The target is the quinol monooxygenase YgiN from Acinetobacter.

Target sequence: MSLVNILATIKFPEHKKDQAKQKLTDILQPSRDEAGNISYVLFEYKTQPNCFVFQEVWESEHAFEIHQKTAHFLSLLDYLKAHAESVDIQQLHSIDTE

Starting nanobody, numbered sequentially along the chain: QVQLAESGGGLVQPGGSLRLSCSASGGIDRFDKMGWYRQAPGKQRELVASIDFKLGDKTNYADSVKGRFTISRDNVEKRVYLEMNNLKPEDTAVYYCNAEKNFSLYWGQGTQVTVSS

Predicted structure:
Amino acid sequence: MSLVNILATIKFPEHKKDQAKQKLTDILQPSRDEAGNISYVLFEYKTQPNCFVFQEVWESEHAFEIHQKTAHFLSLLDYLKAHAESVDIQQLHSIDTE
Amino acid sequence: QVQLAESGGGLVQPGGSLRLSCSASGGIDRFDKMGWYRQAPGKQRELVASIDFKLGDKTNYADSVKGRFTISRDNVEKRVYLEMNNLKPEDTAVYYCNAEKNFSLYWGQGTQVTVSS
């Protein structure tokens, strides 16, 4: 079982950035409290503070699937469908050259 | 980079019809689902209609548009259409094409639909 690495890039209209930041911040602790979560970190772009990135690590695909069914995930998804310009979610392979 | 392009908006009288069209850079076949959202002034963006490519083009509609609007996919032109009939003033909004892939969500720039006498 390999770790699941997620990079989620979320863009909002400029005028919504402060509310968006609060909504995105609200998911952090509930996500970190999930049994299969290894890390869950939120960034904003330095030059485009209406653009945000989640960097997530889950212990398994099953743990990530459970996350996507939680009340806190589904609540954020409803907000994103109403207000986001885009949500881009990529699963990543770790590259190790040593 | 996903880019969605809408066309077909405009000004019509109540009872009129419009057909919206959406295309995607790189084609539409890569998505799980496409649809249309709309946003009226002072309101949140809301789902109007969707078509689920993974469930045999199963359609879903907001209650407010059932029987008047039809979403479809054209496999030759690689477009998604929204046929809007019997338009009402409350249908006035900016209409956005939407595409989904594994919880990734994309919207176009929007096309204005105005229903006014």

All structures and binding outcomes here are computed, with no measured affinities behind them.

The first step is S104D, in the binder's CDR3, where Ser104 hydrogen bonds to the backbone of target Ile89. The variant is expected to fall far short of the reference, currently the starting design, in binding. It yields no reliable bound model. A carboxylate near target Asp88 could be repelled, though that is only a guess.

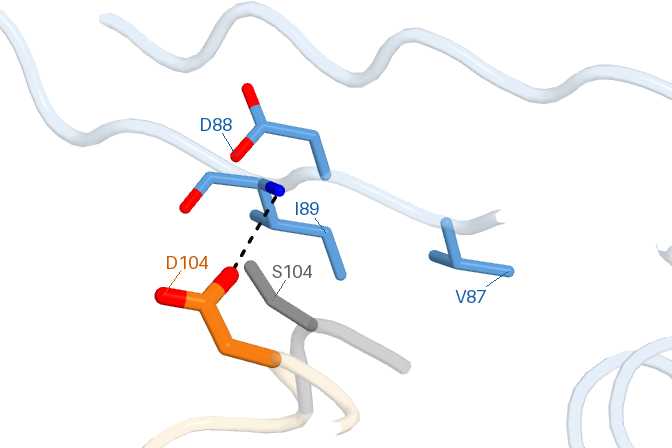
S104D beside target Val87, Asp88 and Ile89, with the old side chain gray, the new one orange and target residues blue. Dashes in these pictures mark polar contacts in a single prediction; a bond that most other predictions lack is treated as absent in the text.

Next is L105N. Leu105, also in CDR3, rests against target Val87 and shares a backbone hydrogen bond with it. Put simply, the binder is predicted to stick much less tightly. The complex cannot be modelled with confidence, and a polar amide is probably a poor partner for a nonpolar valine.

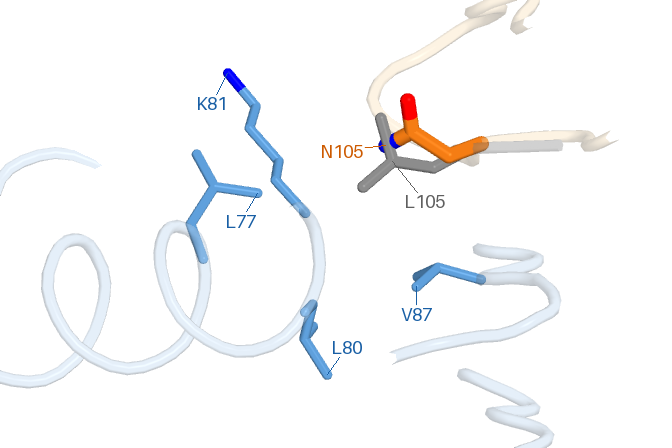
L105N laid onto the earlier design's pose, near target Leu77, Leu80, Lys81 and Val87.

L105W puts a large aromatic ring in place of the same leucine against target Val87. The computed outcome is a steep decline. Again no dependable pose emerges. Tryptophan is hydrophobic too, so size or shape may matter as well.

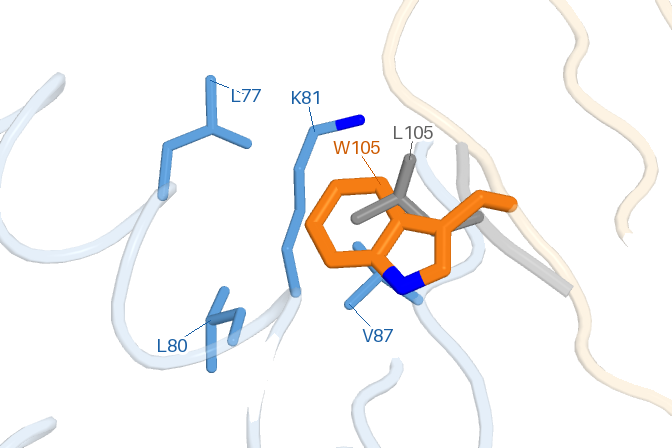
L105W with target Leu77, Leu80, Lys81 and Val87.

S104L replaces the serine that bonds to the target's Ile89 backbone. This variant is expected to trail the reference by a wide margin. There is no trustworthy complex to inspect, but leucine has no hydroxyl and needs considerably more room.

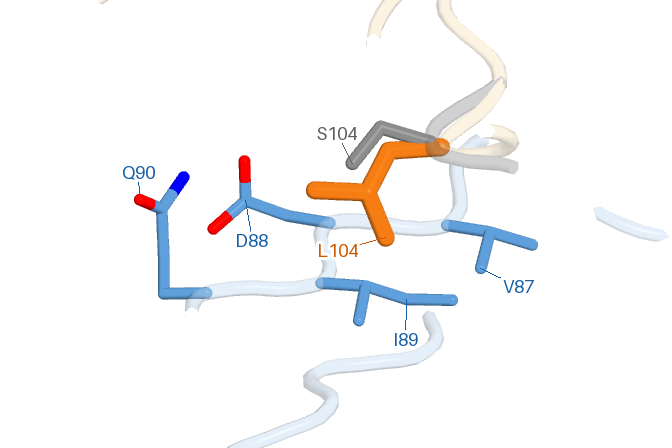
S104L superimposed on the earlier design's pose, near target Val87, Asp88, Ile89 and Gln90.

With L105T, the side chain touching target Val87 becomes shorter and beta-branched. The prediction is a far weaker grip, and the binder finds no convincing placement. Threonine suits strands in general, but it may offer too little nonpolar surface here.

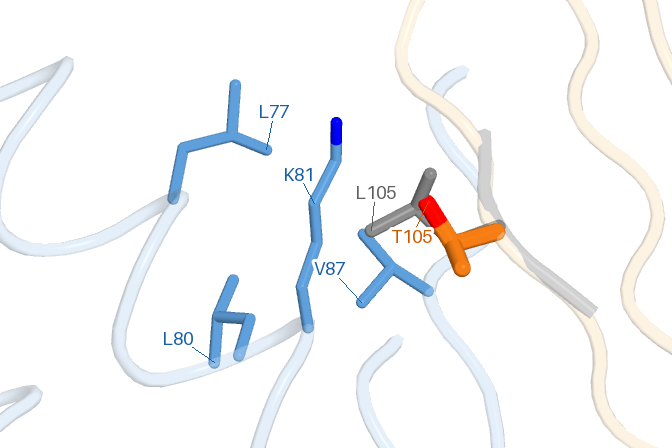
L105T with target Leu77, Leu80, Lys81 and Val87.

S104T adds a methyl group to the residue that bonds to target Ile89. Modelled binding drops sharply. Thr104 keeps the bond and touches target Asp88, while target Lys81 gains a salt bridge to binder Glu100, packing from binder Tyr37 and a like-charged neighbor in binder Lys33. However, binder Tyr106 loses its hydrogen bond to target Asp88, and framework Trp107 leaves target Ala84 and Glu85. Even a methyl seems enough to unsettle the fit along this target strand.

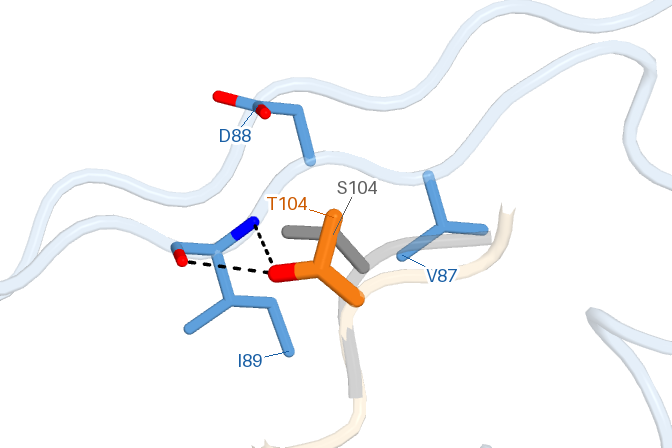
S104T beside target Val87, Asp88 and Ile89.

N102W changes a CDR3 asparagine that only grazes target Ile89. The variant is expected to surpass the reference in binding. Trp102 lies against target Phe64, Ile89 and Gln91, and binder Trp107 gains a backbone hydrogen bond with target Glu85. Binder Phe103 trades target Phe73 and Leu77 for Ile89. The broad indole probably covers nonpolar surface that asparagine left unused. N102W is carried forward as the new reference.

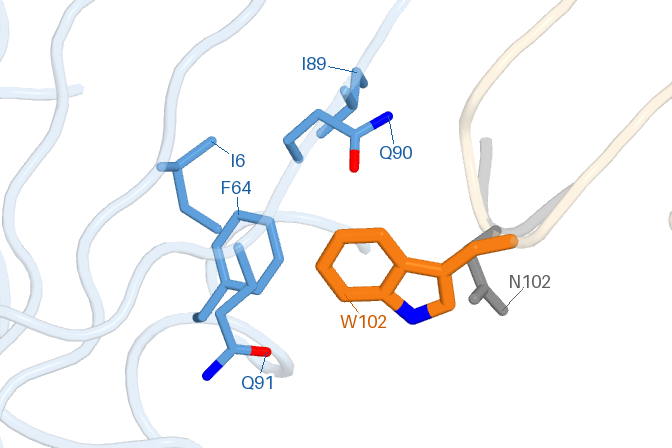
N102W among target Ile6, Phe64, Ile89, Gln90 and Gln91.

The next step is L105F, at a leucine that now touches target Lys81 as well as Val87. Put simply, the model has this binder holding on much more weakly. Phe105 keeps those contacts and adds target Leu80, but the pose shifts. Framework Arg45 loses its hydrogen bond to the target's Lys81 backbone, and both it and binder Gln44 come off target Ala82. The ring may be prying the framework away from this helix.

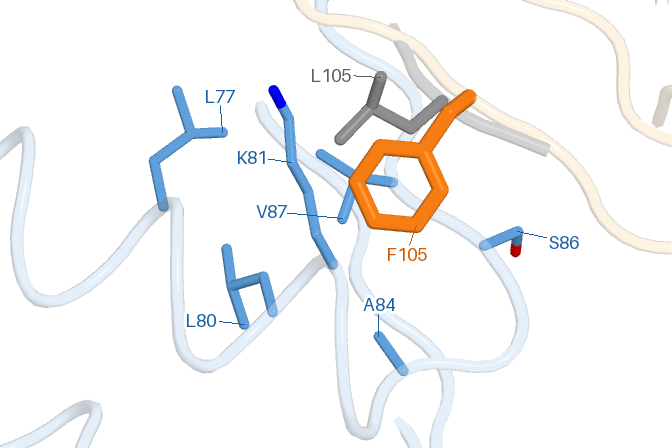
L105F with target Leu77, Leu80, Lys81, Ala84, Ser86 and Val87.

W102M swaps the indole on target Phe64, Ile89 and Gln91 for a flexible chain. The predicted result is a decline. Met102 makes no lasting contact with the target, and binder Phe103 lets go of Ile89 while regaining Phe73. Hydrophobicity alone appears insufficient, so the ring's breadth and rigidity likely count.

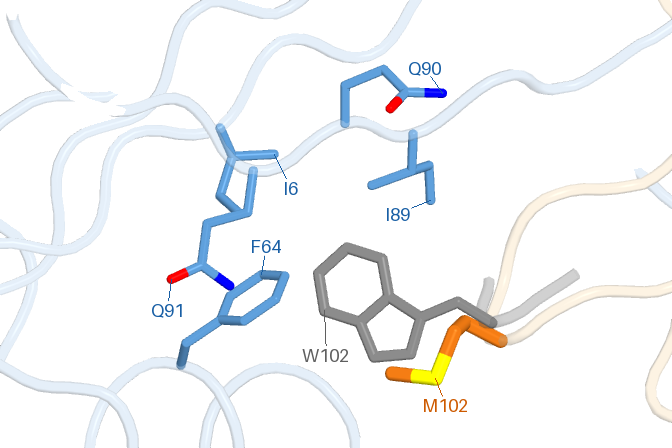
W102M among target Ile6, Phe64, Ile89, Gln90 and Gln91.

F103M alters the neighboring CDR3 residue, which sits against target Gln68 and Ile89. The variant is expected to outdo the reference. Met103 keeps both partners and also reaches target Phe64 and Phe73. A flexible thioether can plausibly settle between these aromatics better than a rigid ring does. The reference now carries N102W+F103M.

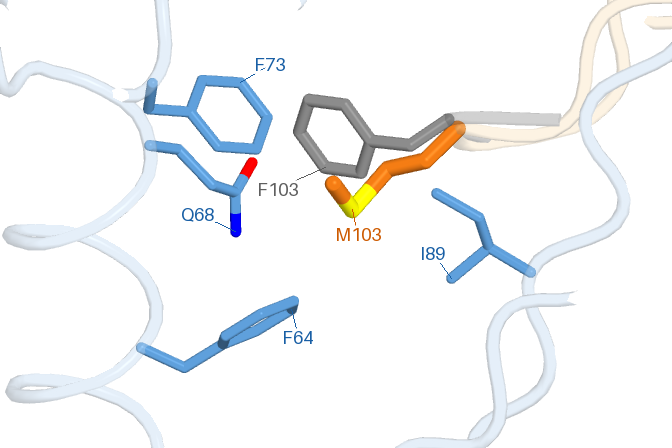
F103M with target Phe64, Gln68, Phe73 and Ile89.

W102N restores the original asparagine, at a position where tryptophan now covers target Phe64, Ile89, Gln90 and Gln91. The binder is predicted to stick less tightly. Asn102 has no stable hold on the target, which suggests that the tryptophan still contributes with Met103 beside it.

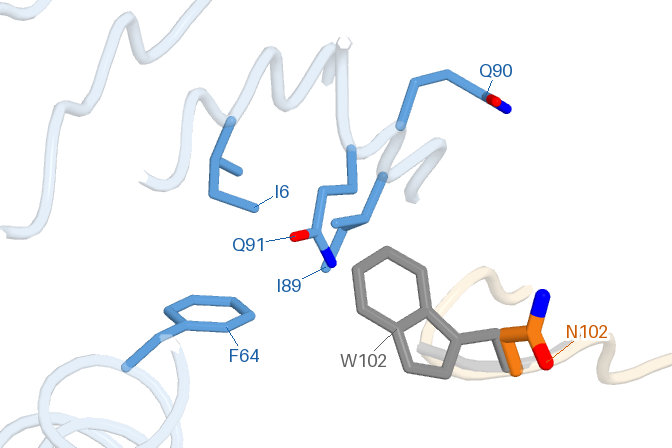
W102N among target Ile6, Phe64, Ile89, Gln90 and Gln91.

S104Q puts a long amide where serine bonds to the target's Ile89 backbone. The computed outcome is a large decline. Gln104 makes that bond too and touches target Asp88, but its neighbors lose contacts: Trp102 with target Gln90, Met103 with target Phe64, and Leu105 with target Lys81. The longer side chain may disturb how the loop sits.

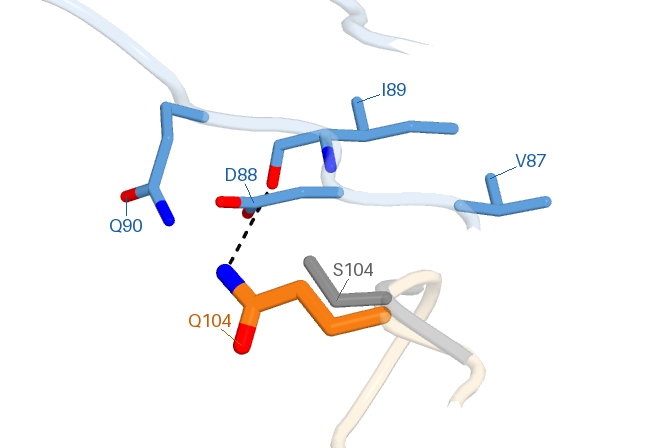
S104Q beside target Val87, Asp88, Ile89 and Gln90.

L105Q changes the leucine lying on target Lys81 and Val87. The variant is expected to fall well below the reference, and no credible pose is found. Glutamine is roughly leucine's size, so polarity is a likely problem, as with asparagine.

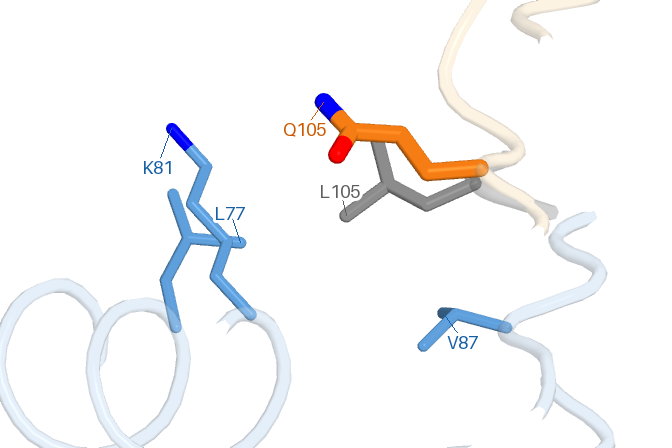
L105Q with target Leu77, Lys81 and Val87.

S104N tries a shorter amide in place of the serine bonded to target Ile89. In the model, the binder sticks far less well. Asn104 retains the bond and presses against target Asp88 and Ile89, yet binder Trp102 again loses target Gln90 and binder Leu105 loses target Lys81. Keeping the hydrogen bond does not seem to make up for added bulk.

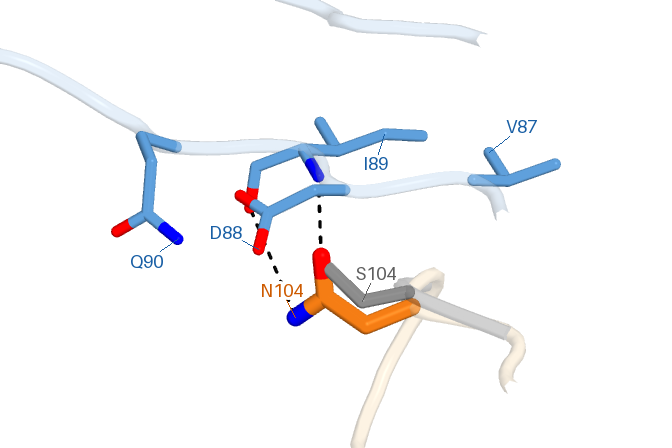
S104N beside target Val87, Asp88, Ile89 and Gln90.

S104A simply removes the hydroxyl from the residue bonded to target Ile89. Predicted binding declines steeply. Ala104 only brushes target Val87, Asp88 and Ile89, the hydrogen bond is gone, and the same contacts with target Gln90 and Lys81 disappear. Since crowding cannot explain this one, the position probably needs both small size and a hydrogen bonding group.

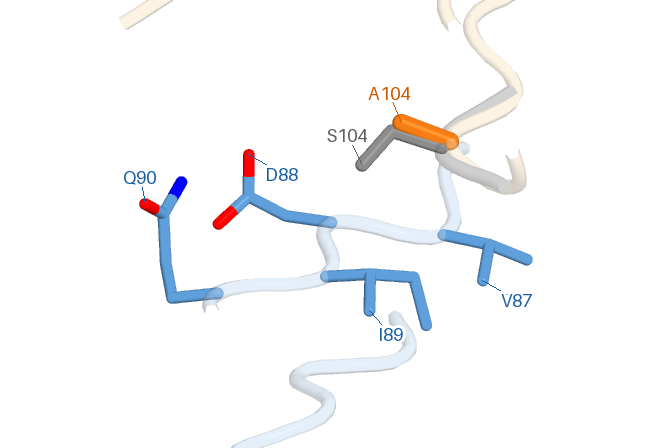
S104A beside target Val87, Asp88, Ile89 and Gln90.

L105Y places a phenol where leucine meets target Lys81 and Val87. The variant is expected to bind far more weakly than the reference. Tyr105 keeps those contacts, reaches target Leu80 and hydrogen bonds to the Lys81 backbone. As with phenylalanine, though, binder Arg45 loses its own bond to that backbone, and binder Gln44 and Arg45 leave target Ala82. The local gains apparently come at the framework's expense.

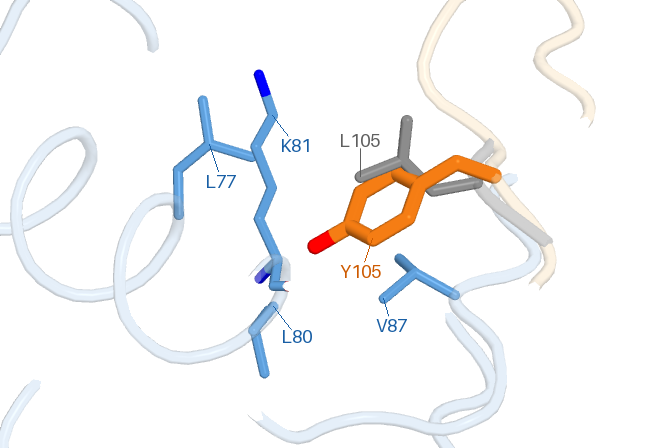
L105Y with target Leu77, Leu80, Lys81 and Val87.

W102R puts a positive charge in place of the ring on target Phe64, Ile89, Gln90 and Gln91. The binder is predicted to hold less tightly. Arg102 forms a salt bridge with target Glu61, but the ring's packing is gone, along with the backbone bond between binder Trp107 and target Glu85. That ion pair is probably worth less than the nonpolar surface it leaves uncovered.

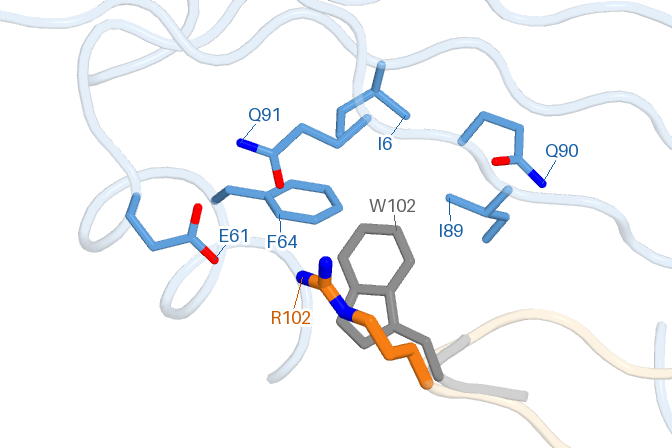
W102R among target Ile6, Glu61, Phe64, Ile89, Gln90 and Gln91.

The best design overall is N102W+F103M, predicted to bind far better than the start and with a confidently modelled interface.

Final sequence: QVQLAESGGGLVQPGGSLRLSCSASGGIDRFDKMGWYRQAPGKQRELVASIDFKLGDKTNYADSVKGRFTISRDNVEKRVYLEMNNLKPEDTAVYYCNAEKWMSLYWGQGTQVTVSS

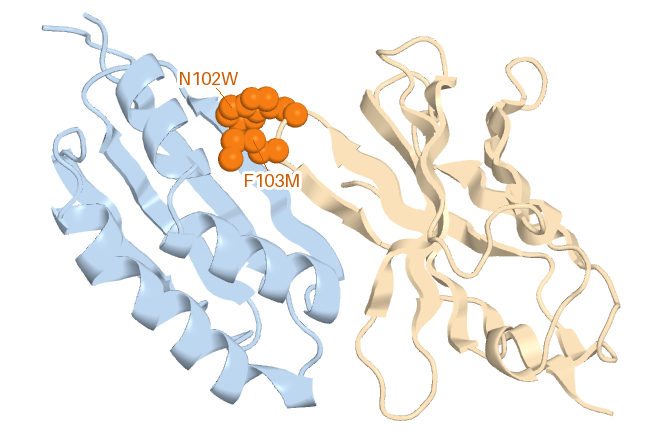
The final complex, with the target pale blue, the binder pale orange and the side chains that differ from the start as orange spheres.

For this target, the predictions favor a CDR3 that runs along the strand from Glu85 to Gln91 while reaching the nearby helices. Binder position 102 does best with a broad aromatic, tryptophan, over target Phe64, Ile89, Gln90 and Gln91. With that in place, position 103 prefers a flexible hydrophobic methionine to phenylalanine among target Phe64, Gln68, Phe73 and Ile89.

The next positions are much less forgiving in the models. Position 104 favors serine, small and able to bond to the target's Ile89 backbone, so avoid both enlarging it and removing its hydroxyl. Position 105 favors leucine against target Lys81 and Val87, with its backbone paired to Val87, and tolerates none of the polar or aromatic replacements tried.

Binder Tyr106 bonds to target Asp88, Trp107 pairs with target Glu85, and Gln44 and Arg45 hold the end of the target helix around Lys81 and Ala82. None of these was substituted, but several variants that disturb them are predicted to bind worse. Be wary of any new contact that costs the binder its existing fit along the strand or against that helix.